Minibinder variants against an NHL repeat containing protein-like protein

The target was an NHL repeat containing protein-like protein from Bdelloidea, possibly a single domain of it.

Target sequence: MESSFFSFSSLGNTTNKLASPAGLYYDEVNQDLYIANSATSTSTVMKWHIGDLNGTVVAGLAGTYGSTATQLKSPMGITLDKWNNLYVADRSNSRVQLFCSGTSTGITIAGSGASGSSVTSISAPYDVKLDSQLNLYVVDNSGARVSKFRKY

Starting minibinder sequence: MTFEEFLKMLGEELDADMYLNEDGEIVIRDKDEETEVEVRLNPGFRSEEDKEKWLKKYSQDKEAYETLYKLIRLALRILKEQEKAELKQ

Backbone model:
Amino acid sequence: MESSFFSFSSLGNTTNKLASPAGLYYDEVNQDLYIANSATSTSTVMKWHIGDLNGTVVAGLAGTYGSTATQLKSPMGITLDKWNNLYVADRSNSRVQLFCSGTSTGITIAGSGASGSSVTSISAPYDVKLDSQLNLYVVDNSGARVSKFRKY
Amino acid sequence: MTFEEFLKMLGEELDADMYLNEDGEIVIRDKDEETEVEVRLNPGFRSEEDKEKWLKKYSQDKEAYETLYKLIRLALRILKEQEKAELKQ
């Protein structure tokens, strides 16, 4: 199994602990870096083309957090599919949001607010991954549970 | 050059400490006195052969090297900016 994902964390100043790990995804084809900001002061996912000084918000509302379809709360792991649709582990909202390319309104595809029987017990999603067939895997409760979301 | 020598060289260019940890992650720690941030890459090494392939790609392909360098530098910059914003509290 090939894996080219990045994970990253930050350590707080003067301490040696994981304070607020943020999700990172690198789109090698477009050379775009996506970074989730898990802080409640600005719960967003932003994108930078590598080499750029400024990024753009691609999910969430700058300067805030919340639980609406256009907001995130302490987002963590992120990934993209080959059509640049963004999948976000929206940790403090107990859900995974899908932001289709070019949209700012997320669709809950797992966890709180999702329809159907898939992954109704997500409590604190930390990470999301896609396989080569676009199945979505959600890591929940510090890795205690991995749920699969099929995308045919 | 060896995998460790490559990480040391790249770390010096980034003004950071770089090493492979026990969990198979490449750790990059910034040397800024005011903030202590790190980036971890998880290339998924399952064998020494995987490490050798990774090393060959990034040490011998100029575009791959430059992309890796720019990616880590950008991530470190953003993490430092985020940490400084949190410390203002």

All structures and binding outcomes described here are computational predictions, and none was measured experimentally.

Trial 1. The mutations T35Q/V37A/R77F/Q82G reduced predicted binding relative to the starting binder, which remained the baseline. In the baseline's helix 3, R77 hydrogen-bonded to the backbone of target L53, and Q82 rested against target N37. The binder's loop residues T35 and V37 had no consistent contact with the target. The variant could not be placed reliably, but phenylalanine cannot donate arginine's hydrogen bond, and glycine removes a side chain while tending to weaken helices. The helix mutations were thus the likelier causes, although neither was tested alone.

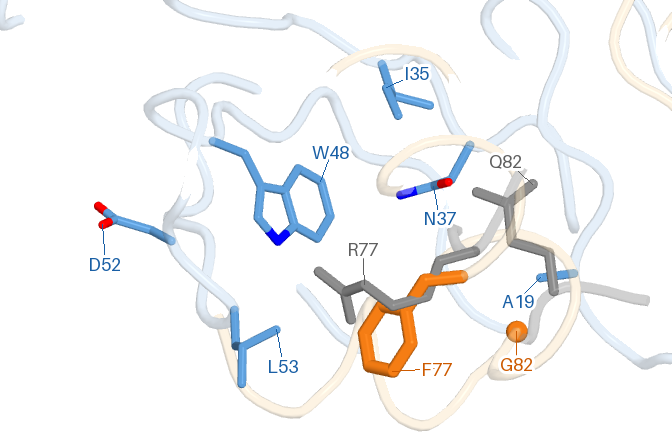
Binder mutations R77F/Q82G, with old side chains in gray, new ones in orange, and target residues including N37, D52 and L53 in blue. Throughout, dashed lines are the polar contacts of just the one model drawn; the text goes by what most predictions agree on, which may be fewer bonds.

Trial 2. With T67D, computed binding went down. Binder T67, in helix 3, only grazed target Y26, Q31 and I50, and the position of the aspartate was uncertain. A carboxylate is costly to withdraw from water, so it may have been poorly suited to a partly nonpolar site with no positive partner among these neighbours.

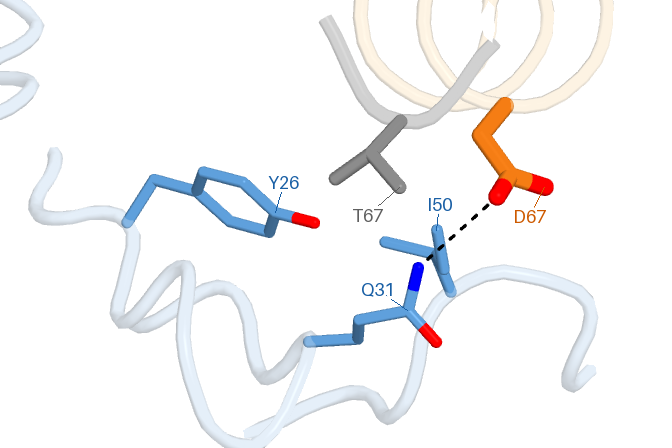
Binder mutation T67D with target Y26, Q31 and I50.

Trial 3. The L79W variant was predicted to bind more weakly than the baseline. Binder L79, in helix 3, lay against target F8, whereas the tryptophan variant gave no dependable model of the complex. Since both side chains are hydrophobic, the result suggested a problem of shape, with the broad, rigid indole fitting less well than leucine.

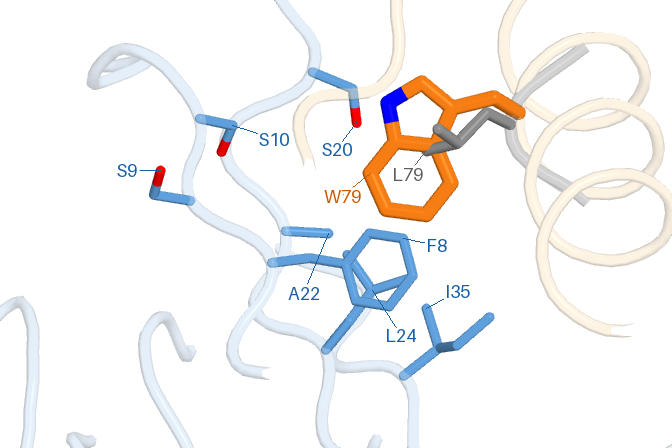
Binder mutation L79W with target residues including F8, S10 and L24.

Trial 4. R77D/I78R/L79K/E86I, all in helix 3, lowered computed binding. In the baseline, binder I78 sat against target I35 and W48, binder L79 met target F8, and binder E86 had only marginal contact with target A39 and S41. The variant's contacts could not be assigned. It put positive charges in place of two hydrophobic side chains and removed the arginine that bonded to the backbone of target L53. Any of these changes could have contributed.

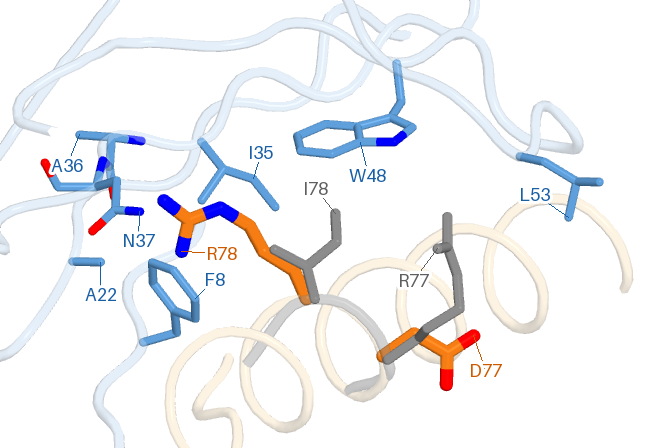
Binder mutations R77D/I78R, overlaid on the baseline pose, with target residues including I35, W48 and L53.

Trial 5. For R29V/E36T/K70F/L71F, predicted binding was reduced. Binder R29 in strand 2 and E36 in a loop had only brushed the target loop around L11. In helix 3, binder K70 had leaned on target I50, and binder L71 had nestled among target F6, Y26 and L33. No reliable arrangement emerged for the variant. Adjacent phenylalanines may have crowded this patch despite matching its hydrophobic character, but their effects were not separated from those of the other mutations.

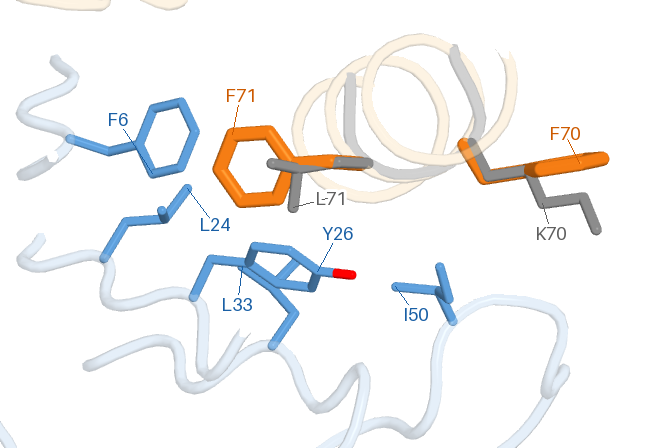
Binder mutations K70F/L71F, overlaid on the baseline pose, with target F6, L24, Y26, L33 and I50.

Trial 6. L74G was predicted to weaken binding, leaving the starting design as the baseline. Binder L74 extended from helix 3 onto target L33 and W48. Glycine has no side chain to cover these nonpolar residues and also makes a helix more flexible. Either effect could have accounted for the loss, though the variant's placement was too uncertain to inspect.

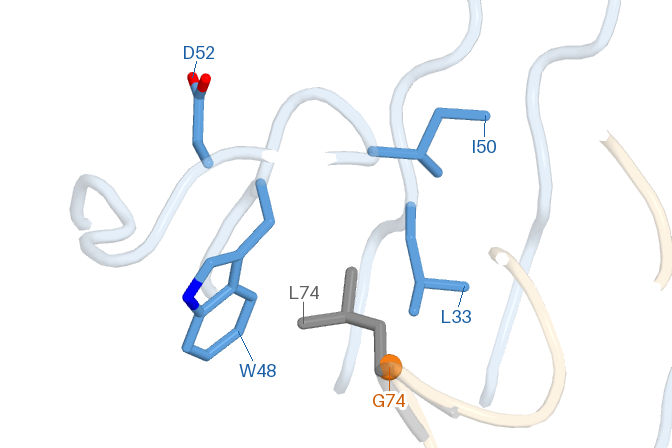
Binder mutation L74G, overlaid on the baseline pose, with target L33, W48, I50 and D52.

Trial 7. E36Q improved predicted binding and was carried forward as the new baseline. The binder's loop residue E36 had skimmed target L11 through T15, and the glutamine, similar in size but uncharged, made only faint contact with target L11. New packing appeared elsewhere: binder R40 met target L11, binder W54 met target F5, and binder T67 met target I50. Removing the charge may have let the binder settle differently, but the contacts at position 36 did not themselves explain the gain.

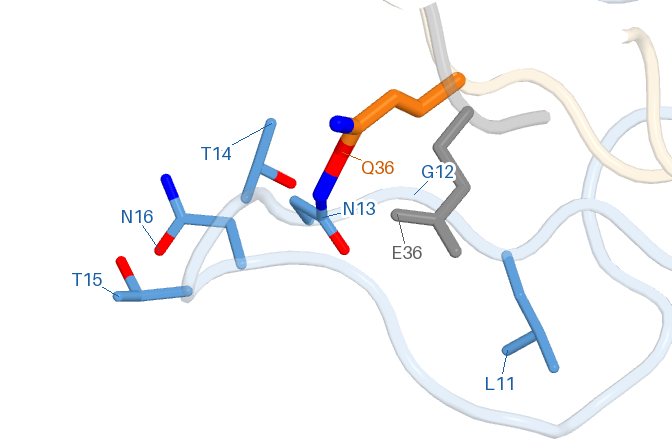
Binder mutation E36Q with target residues L11 through N16.

Trial 8. With V39H/L41S/W54L/I78W, computed binding went down sharply from the E36Q baseline. In strand 3, binder V39 had contacted target F8, and binder L41 had contacted target F6 and F8. Binder W54 in helix 2 had rested on target F5, and binder I78 on target I35 and W48. The variant had no well-defined binding position. Polar side chains facing the phenylalanines, a smaller residue at 54 and extra bulk at 78 were all plausible liabilities that this trial could not distinguish.

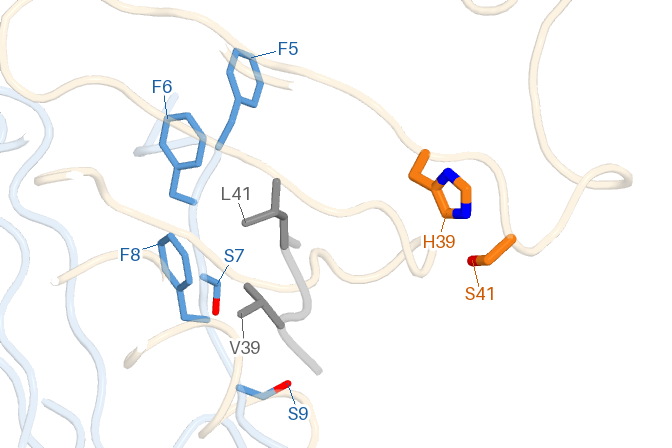
Binder mutations V39H/L41S, overlaid on the baseline pose, with target residues F5 through S9.

Trial 9. The L71K variant was predicted to bind much more weakly. In the baseline, binder L71 was surrounded by target F6, F8, Y26, L33 and I50, a cluster of aromatic and aliphatic side chains. The lysine could not be located with confidence, but keeping the same arrangement would have meant burying its charge in that cluster. This single mutation pointed to a strong preference for a nonpolar residue at position 71.

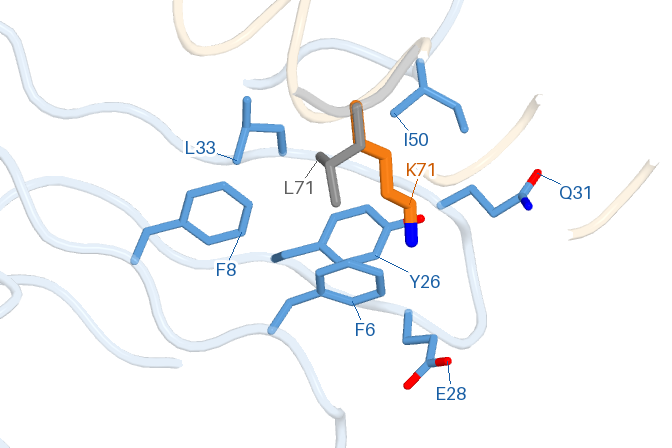
Binder mutation L71K, overlaid on the baseline pose, with target residues including F6, F8, Y26, L33 and I50.

Trial 10. L79T reduced predicted binding. In this baseline, binder L79 fitted against target S10 and L24, whereas threonine only grazed target L11 and G12. The packing that binder R40, W54 and T67 had gained in trial 7 also disappeared. Threonine is shorter and more polar than leucine and less favorable in a helix. Together with L79W, this suggested that a medium-sized hydrophobic side chain suited the site.

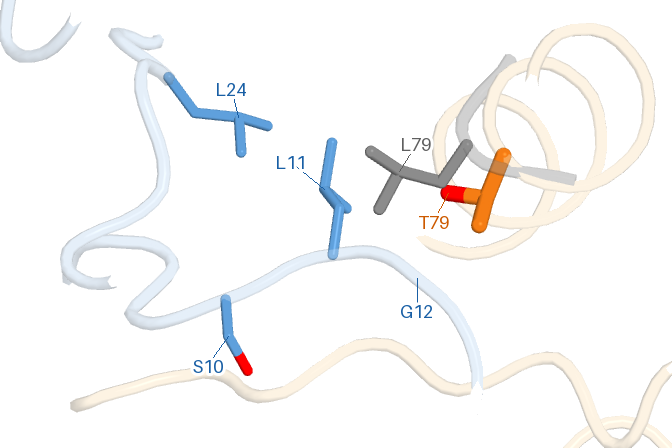
Binder mutation L79T with target S10, L11, G12 and L24.

Trial 11. E38M produced a large drop in computed binding. Binder E38, in strand 3, had lain alongside target L11, and no trustworthy placement was obtained for the variant. The contacts did not explain this result, since methionine would ordinarily be a reasonable partner for leucine.

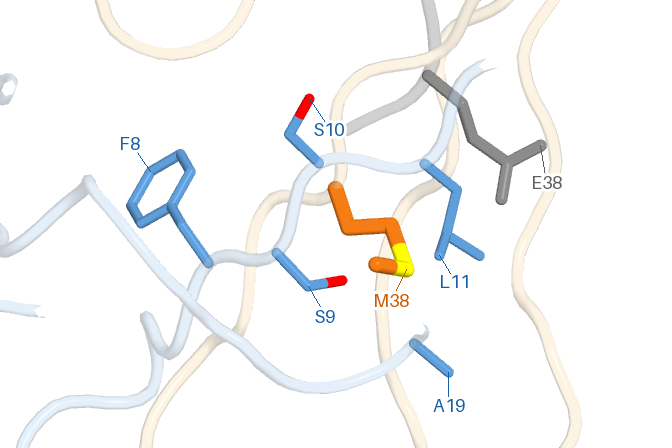
Binder mutation E38M, overlaid on the baseline pose, with target residues including S9, S10 and L11.

Trial 12. For R40L/N42L/L71W/L79S, predicted binding was greatly reduced. Binder R40 in strand 3 and N42 in the following loop had formed backbone-to-backbone hydrogen bonds with target S9 and S7, respectively, while also resting against target L11 and S7. Such bonds do not require a particular side chain, and the variant's model was too uncertain to show whether they survived. Tryptophan may have overfilled the hydrophobic site around binder position 71, and serine at 79 resembled the unfavorable threonine, but no single cause was isolated.

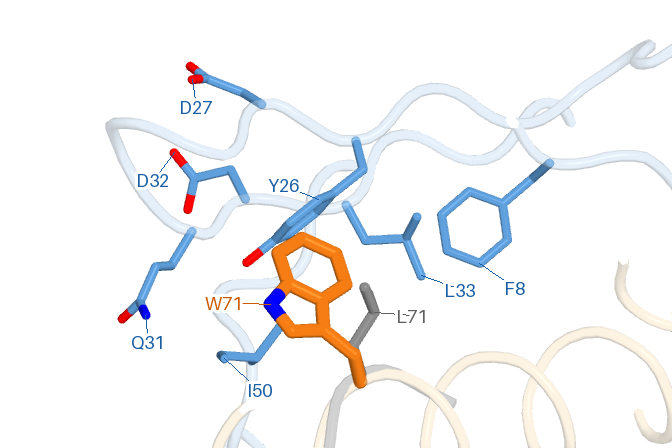
Binder mutation L71W, overlaid on the baseline pose, with target residues including F8, Y26, L33 and I50.

Trial 13. K57P was predicted to bind far more weakly, so the E36Q design remained the baseline. Binder K57, in helix 2, had formed a salt bridge with target E28 in the starting design, but only lightly touched target F5 and E28 in this baseline. Losing such slight contacts seemed insufficient to explain the drop. Proline lacks the backbone hydrogen-bond donor that a helix needs, so distortion of helix 2 was a likelier cause, although there was no reliable complex to confirm it.

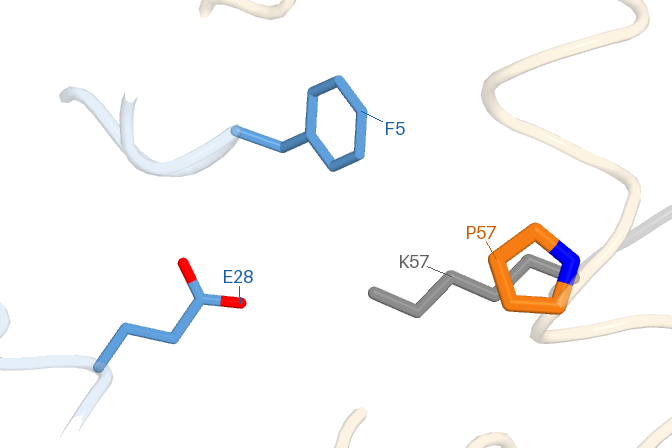
Binder mutation K57P, overlaid on the baseline pose, with target F5 and E28.

Trial 14. The L41A variant was predicted to bind much more tightly and became the baseline, retaining E36Q. Binder L41 in strand 3 had pressed against target F6 and F8, whereas alanine contacted target F5. The smaller side chain may have given the target's phenylalanine-rich loop room to settle against the strand, though the contacts alone did not account for the size of the gain. Serine, also small, had been part of the unfavorable trial 8, but it is polar and came with three other mutations.

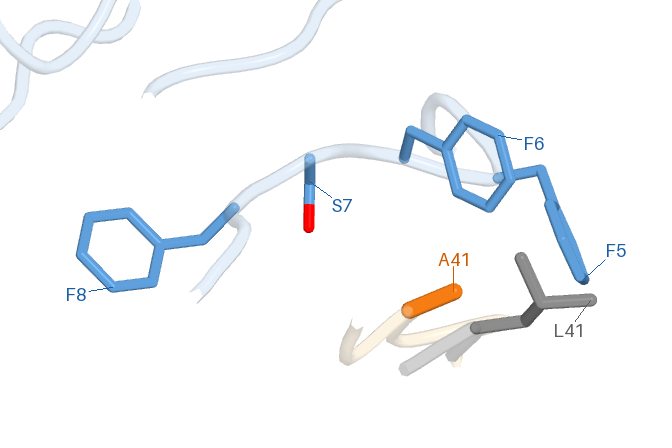
Binder mutation L41A with target F5, F6, S7 and F8.

Trial 15. With Q36G/V39I/Q82M/E83V, computed binding went up, and all four mutations were kept. Binder V39 had only brushed target S10, whereas isoleucine reached target F6. In helix 3, binder M82 kept the glutamine's contact with target N37 and added target I35, while binder V83 sat against target A19 where glutamate had merely skirted target G12. Binder position 36 stayed peripheral. Elsewhere, binder E86 gained hydrogen bonds to the backbone and side chain of target S20, and binder T67 lost its packing against target I50. Broader hydrophobic coverage was a plausible reason for the improvement, but no individual mutation could be credited.

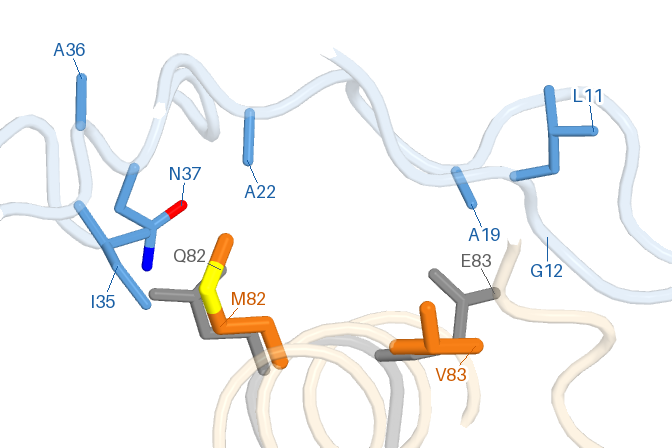
Binder mutations Q82M/E83V with target residues including A19, I35 and N37.

The best design overall came from trial 15 and differed from the start by E36G/V39I/L41A/Q82M/E83V. It was predicted to bind much more tightly than the starting design, and its interface was modelled with confidence.

Final minibinder sequence: MTFEEFLKMLGEELDADMYLNEDGEIVIRDKDEETGVEIRANPGFRSEEDKEKWLKKYSQDKEAYETLYKLIRLALRILKEMVKAELKQ

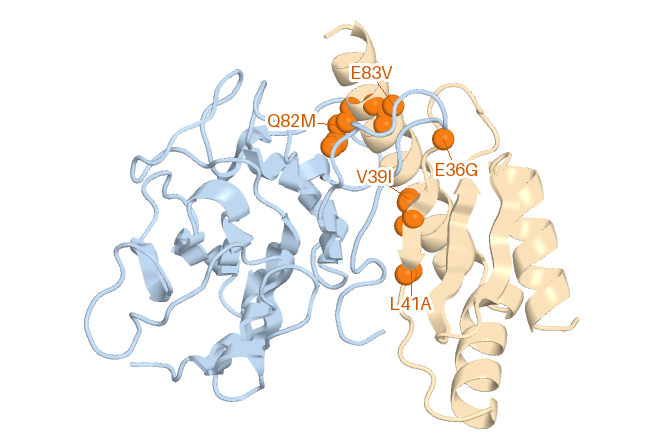
The final complex, with the target in pale blue, the binder in pale orange, and side chains that differ from the start as orange spheres.

The predictions favored a binder whose helix 3 laid aliphatic side chains across the target's hydrophobic strands and neighbouring loops. Binder L71 covered target F6, Y26, L33 and I50, binder L74 covered target L33, W48 and I50, and binder I78 covered target I35 and W48. Binder M82, V83 and L87 extended this surface to target N37, A19 and N16, respectively. Leucine was also preferred at binder position 79, although it was not among the final contacts. Polar interactions accompanied the packing, linking binder R77 to the backbone of target D52 and L53, binder E86 to target S20, and binder K57 to target E28.

At the target's phenylalanine-rich loop, the favored design placed binder I39, A41 and A75 against target F6, and binder Y58 against target F5. The clearest single gains in predicted binding came from a small nonpolar residue at binder position 41 and an uncharged one at 36. Single mutations argued against aspartate at 67, lysine at 71, glycine at 74, tryptophan or threonine at 79, methionine at 38 and proline at 57. Aromatic residues at binder positions 71 and 78, and positive charges at 78 and 79, also appeared unfavorable, but were tested only alongside other mutations.